Q: A phenylalanine sits on a loop of the polyisoprenoid-binding protein from Silvanigrella, close to a pair of strand leucines. What does a minibinder need in order to fit this site?

The target sequence is: MNMLNVLKATVLSISIFSFISINADIIKETEYQLNKTESEIKFKIKNFGLLTVEGKFEEFSGSIKIANDFEKSQVNANVNISSINTENKSRDEHLRSKDFFETAKYPIMIFKSTNIKGNVENFKMEGDLTIKGITKKVTFDCNSSATNAKDDTSKQTEIFNAETSINRKDFSIENGATIGDEVKIYLKIKPEK

The starting binder, with two helices at the interface, is: DYSNYFKGYTPGEKEKLKDLLRDDLRQVEERYDRVVRAGNPKDADLIRRLEKARADMRSLIAQ

Computed backbone of the complex, before any changes:
């Protein structure tokens, strides 16, 4: 007893070829170098709650990839911590010691950007900062200063300023009962080809 | 309480740290004199902070 044979071939509806519009936005990057010639990495910290100790790192390198979609840009930096300069040789020796940076074991500070939000004039740069083998996410508030040259060059030269605050104890830099926890970091960066 | 400030340092290291403290103390004393001489009533908290920093530095240097 055979029941039920509706063999209806379902008429295949005409497949509309969906034109998959390959709208590939080509990301183009210009790579610049990061070096000490026209750039500066500064920090400030309080001592005894009211004295400002200012220092800089004089040896650093890395790359700045500026994309045509600016938010796709990338920054990678390595800082030689032994290049620390607070204008006091005894303080600089102490900062290199096991009480602070321990440069014999951890010679390099590393920054790698992970997220850039905004435009070339004003943006936030989030990234991974590694000091003493400890990685923490930090966010820089960034802006640019264009140099308006009216001479024969006619081109604007971008200078990027960035600042952030970190807590040094997050990186196991714990010595100094008189030294504040907050480290203010100031960058003045002129990318170089 | 700074009684362990120099713990674990050699005598030479301790003296280098005291030289840093002497430089800091000089800066605090100079600022204190200027601020007191200016006589601005708004500086009362700053004067108190400078006095504390001066006392702390003198105590550390005396260790």

A: Comparing variants offers clues. Every structure here, and every gain, loss or lack of change, is a computational estimate rather than a measurement. Each variant edits the parent sequence, meaning the best binder up to that point.

Q: What does Y2->N + L17->Y + M57->V do?

A: The binder's loop residue Y2 rests on target A177 and T178, L17 in its first helix meets target H94, and M57 in its second meets that phenylalanine, F48. Predicted affinity is about the same, so the parent sequence stays. N2 has no lasting contact, Y17 and V57 keep the old partners, and binder K16 and D24 pick up target S90 and F48, respectively. Losses and gains may cancel.

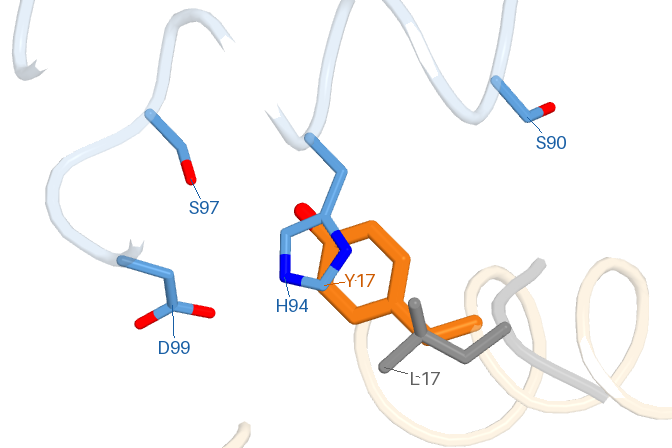
L17->Y, with the old side chain gray, the new one orange, and target S90, H94, S97 and D99 blue. Each close-up shows one of several predicted models, with close polar atoms joined by dashes; some don't hold up in repeat predictions, and the text doesn't count them.

Q: And K7->A?

A: K7 lies in a binder loop and makes no regular contact with the target. Predicted affinity is essentially unchanged, and the edit is not kept. Alanine finds no partner either, which probably explains the indifference.

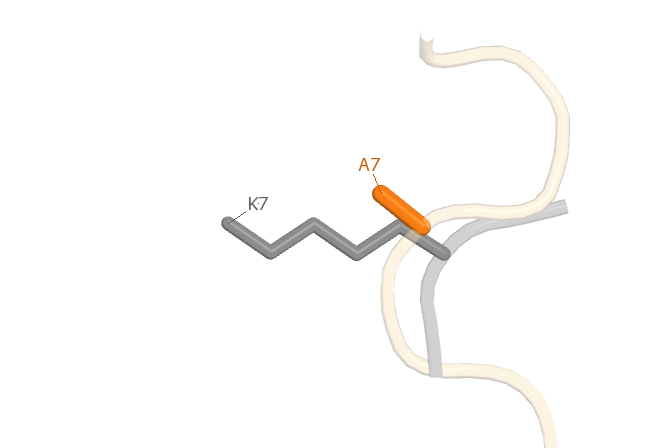
K7->A, with no target residue near enough to draw.

Q: What about M57->A on its own?

A: This trims the methionine lying against target F48. It is expected to enhance affinity and enters the parent sequence. A57 still touches F48, and binder D24 and A53 now reach it too, although binder R49 stops leaning on target L50. The smaller side chain may let the ring settle closer between the helices.

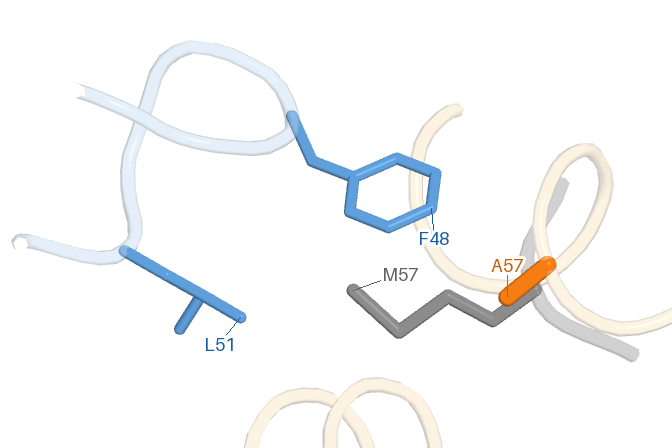
M57->A beside target F48 and L51.

Q: How does Y5->A + Q27->E + L50->Q fare?

A: The binder's loop residue Y5 grazes target A177 and T178, Q27 in the first helix meets target L51, and the binder's own L50, in the second, meets target L50. The variant underperforms in silico and is dropped. It cannot be placed reliably on the target, so its contacts are unknown. Added charge and polarity beside the target's leucines may be unfavorable, but no single edit can be blamed.

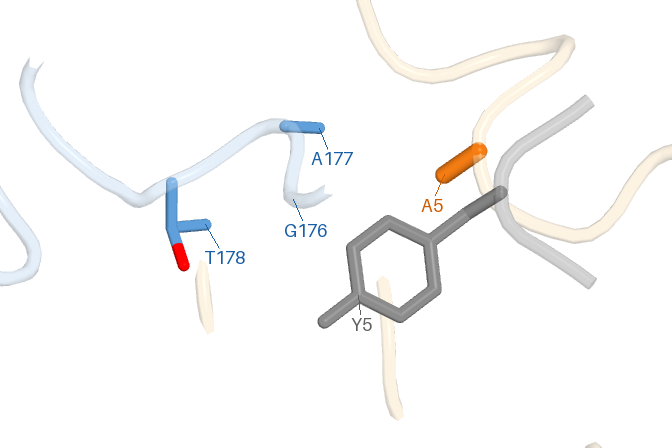
Y5->A near target G176, A177 and T178.

Q: What happens with Y9->N + L20->T + A57->T?

A: Binder Y9, in a loop, lies against target H94 and D99 and hydrogen-bonds to the latter. L20 in the first helix covers target S90 and R91, while A57 meets target F48. Predicted affinity is lower, and the parent sequence stands.

N9 keeps the hydrogen bond but not the packing. T20 leaves S90, stays against R91 and bonds to its backbone. T57 still touches F48, but binder D24 and D56 no longer do. Lost nonpolar surface or crowding near F48 could each contribute.

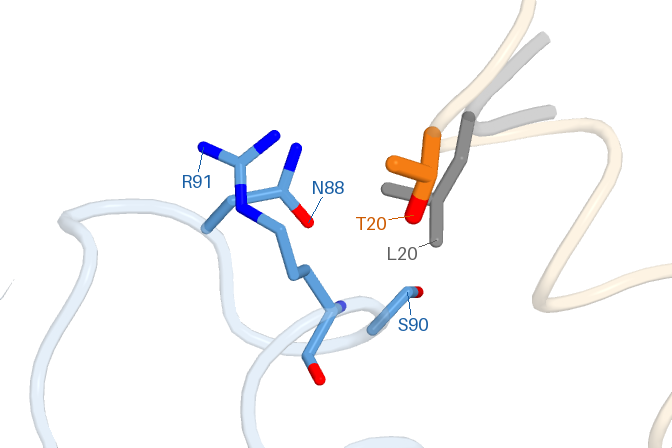
L20->T with target N88, S90 and R91.

Q: And V28->L?

A: V28, in the binder's first helix, touches only target L51. With leucine, predicted affinity is much higher, and the edit is carried forward. L28 spans target F48, L50 and L51, and binder R49 regains its packing against target L50. The longer side chain seems to reach across a hydrophobic patch that valine meets only at the edge.

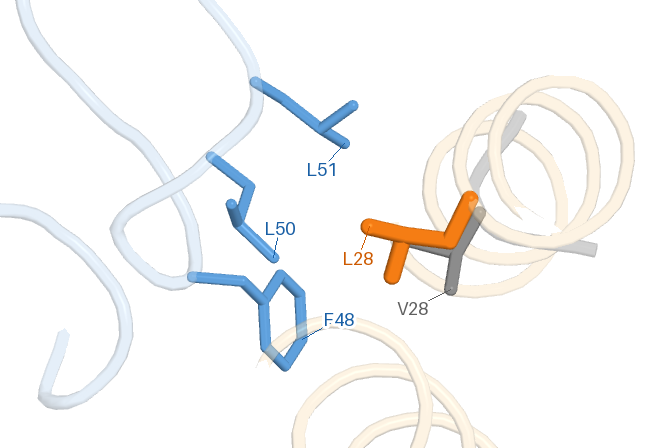
V28->L facing target F48, L50 and L51.

Q: What comes of Y9->K + L17->Q + R31->M?

A: Binder Y9 contacts target H94 and D99, L17 also touches H94, and R31 in the first helix hydrogen-bonds to the backbone of target L50. The variant outperforms in silico and becomes the parent sequence. K9 forms a salt bridge with D99, Q17 stays against H94, and M31 trades the hydrogen bond for packing against target L50. Both charge pairing and nonpolar contact plausibly help, though their shares cannot be separated.

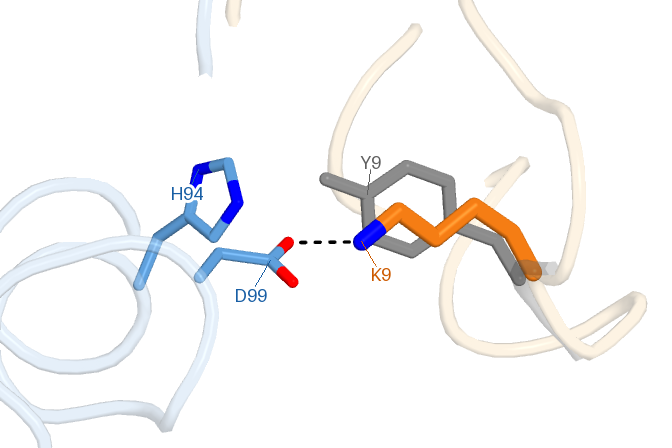
Y9->K alongside target H94 and D99.

Q: How about A57->F?

A: Binder A57 sits against target F48. Phenylalanine here is expected to reduce affinity sharply and is not adopted. F57 touches target F48 and L51, and other contacts appear, including hydrogen bonds from binder Q17 to target D99 and binder D23 to target N88. However, binder L21 and D24 lose F48, and binder Q27 loses L51. The bulky ring probably displaces the first helix from the patch, consistent with the benefit of shrinking this position.

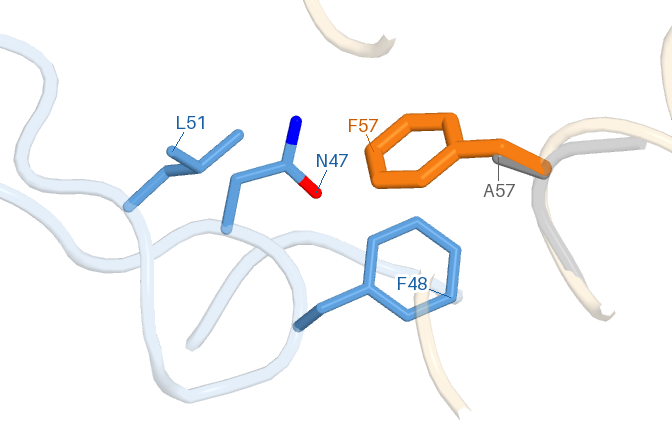
A57->F with target N47, F48 and L51.

Q: What does L28->N do?

A: Binder L28 lies across target F48, L50 and L51. Predicted affinity is far lower, so leucine stays. No dependable arrangement of the complex emerges. Asparagine is close to leucine in size, which suggests that its polar amide is what suits the patch poorly.

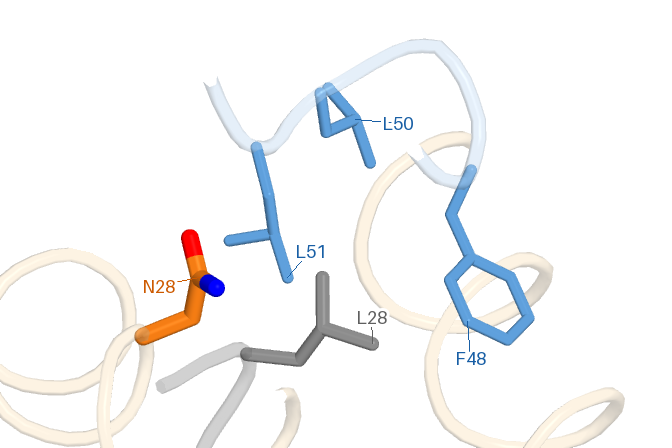
L28->N laid onto the parent sequence's pose, with target F48, L50 and L51.

Q: And L28->R?

A: This replaces the same leucine on the same patch. The variant underperforms badly in silico and is discarded. Its placement is also uncertain, so contacts offer no explanation, but burying a charge among nonpolar side chains is likely to be costly.

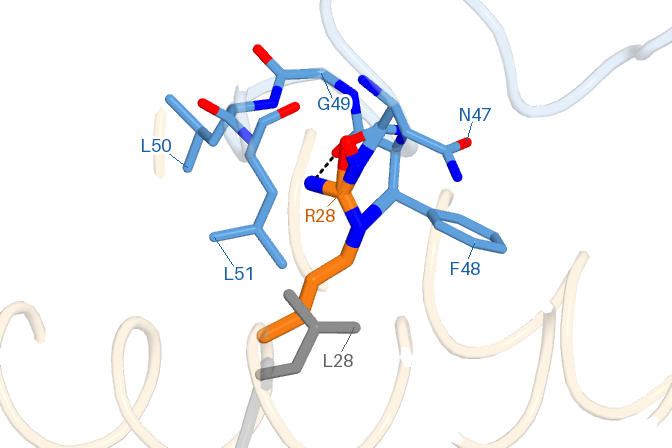
L28->R near target N47, F48, G49, L50 and L51.

Q: What is the effect of D24->E?

A: D24, in the binder's first helix, hydrogen-bonds to target N47 and touches target F48 and L51. The edit is expected to reduce affinity, and aspartate remains. E24 holds on to N47 and L51 but loses F48. Since the charge is the same, the extra length probably spoils the fit beside the ring.

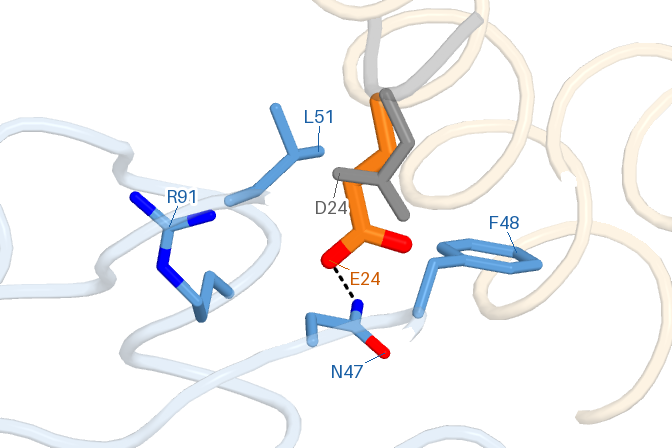
D24->E among target N47, F48, L51 and R91.

Q: How does Q27->F compare?

A: Binder Q27 rests against target L51. Predicted affinity is lower with phenylalanine, so the parent sequence is retained. F27 touches the same leucine and gains no other partner. The contacts do not explain the decline.

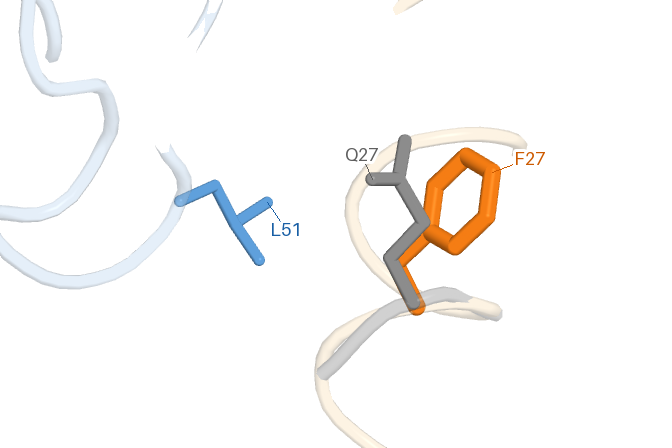
Q27->F next to target L51.

Q: What about R49->W?

A: R49, in the binder's second helix, hydrogen-bonds to the backbone of target G49 and lies along target L50. Predicted affinity is much lower, and the edit is left out. W49 keeps the leucine contact but loses the bond. Arginine's long, flexible side chain may anchor the target loop in a way that a rigid ring cannot.

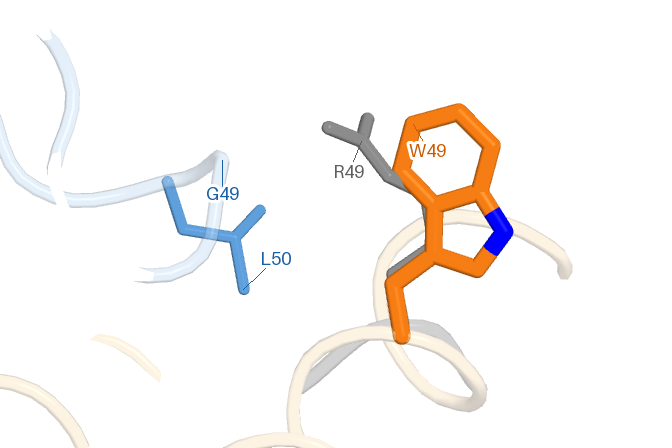
R49->W beside target G49 and L50.

Q: And A53->N?

A: A53, also in the second helix, touches target F48. The variant underperforms in silico, so alanine stays. N53 keeps that contact and adds a hydrogen bond to the F48 backbone, while target L50 loses binder L28 and meets binder L46 instead. The larger side chain may shift the packing at a cost the new bond does not repay.

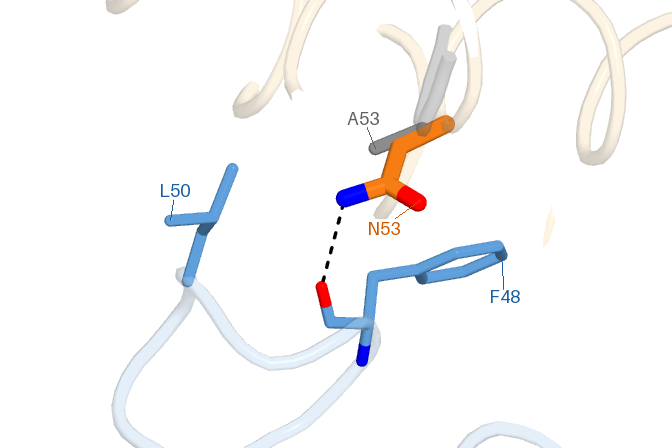
A53->N with target F48 and L50.

Q: What happens with D24->S?

A: Binder D24 bonds to target N47 and sits against target F48 and L51. Predicted affinity is about level, and the parent sequence is unchanged. S24 keeps the N47 bond and the F48 contact while giving up L51. Together with the glutamate variant, this suggests that fitting beside F48 matters more here than charge or touching L51.

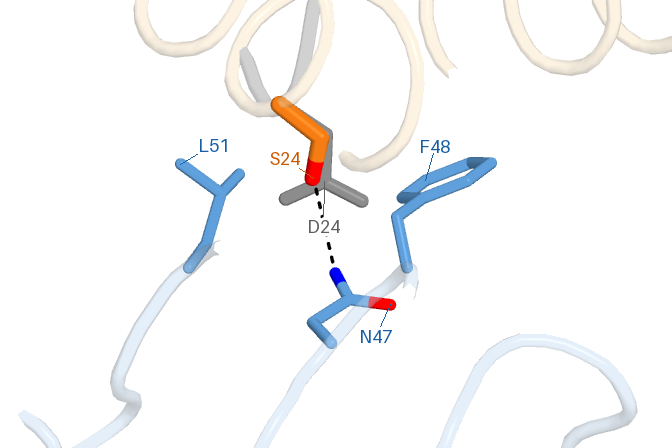
D24->S near target N47, F48 and L51.

Q: How does L50->I fare?

A: Binder L50 meets the target's L50. The variant performs about equally in silico and is not taken up. Isoleucine keeps the contact, so this spot appears to accept either branched hydrophobic shape.

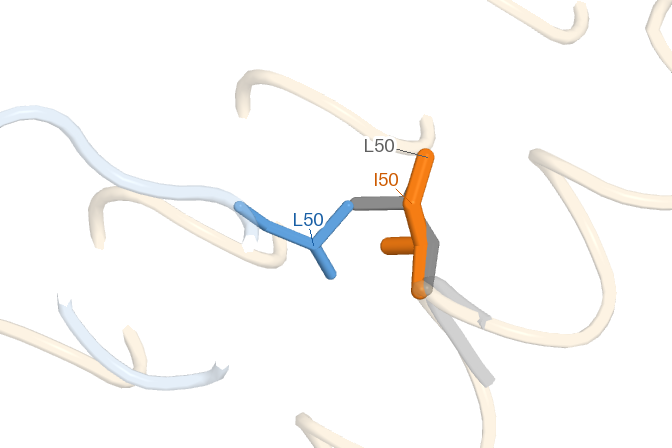
Binder L50->I opposite target L50.

Q: What does Y5->R + L21->E + L28->I do?

A: Binder Y5 touches target A177, L21 in the first helix meets target F48, and L28 covers target F48, L50 and L51. The combination is expected to reduce affinity greatly and is set aside. R5 and E21 have no persistent partners, and I28 keeps F48 and L51 but misses target L50, although binder L60 gains contact with F48. Thinner hydrophobic cover and a charge near the ring are plausible causes, but none of these edits is assessed alone.

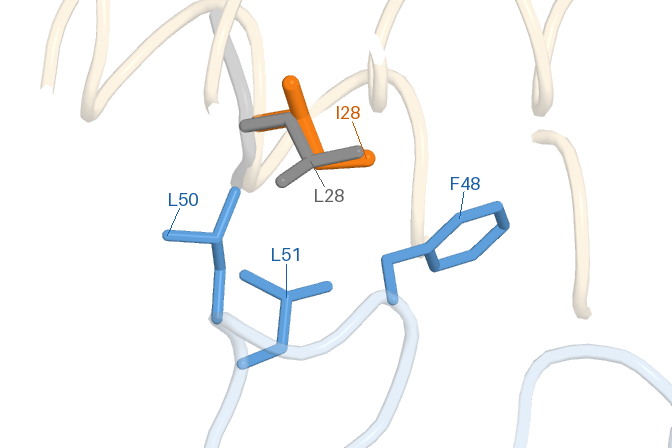
L28->I facing target F48, L50 and L51.

Q: Which design is best overall?

A: It is the one carrying Y9->K + L17->Q + V28->L + R31->M + M57->A. Its predicted affinity is far higher than the starting binder's, and its interface is modelled with confidence.

Its sequence is: DYSNYFKGKTPGEKEKQKDLLRDDLRQLEEMYDRVVRAGNPKDADLIRRLEKARADARSLIAQ

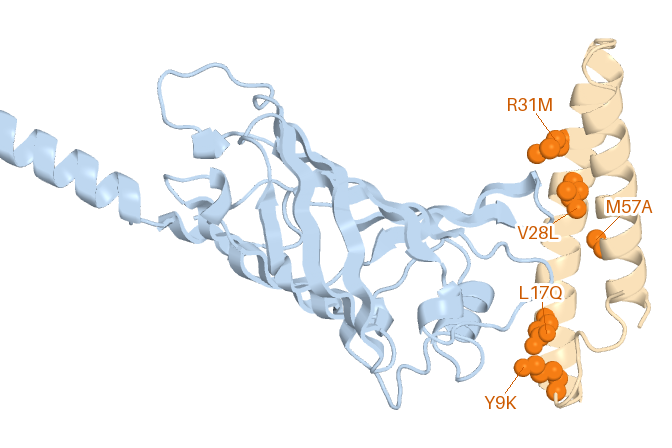
The whole final complex, with the target pale blue, the binder pale orange, and side chains that differ from the start as orange spheres.

Q: So what does this target want from a binder?

A: The predictions favor close nonpolar cover of target F48, L50 and L51. On the binder, that means leucine at 28 and small alanines at 53 and 57, supported by L21, M31, and leucine or isoleucine at 50. They also favor arginine at binder position 49 to bond to the target G49 backbone, and a short polar residue at 24, aspartate or serine, for target N47.

Farther out, binder L20 covers target S90 and R91, and binder Y2 and Y5 rest on the target loop around A177. Binder K9 pairs with target D99 and binder Q17 meets target H94, though these are favored only as a set with M31.

The things to avoid on the binder are polarity or charge at 28, bulk at 53 or 57, extra length at 24, and aromatic replacements at 27 or 49. In these predictions, an added hydrogen bond does not make up for disturbed packing around target F48 and its neighboring leucines.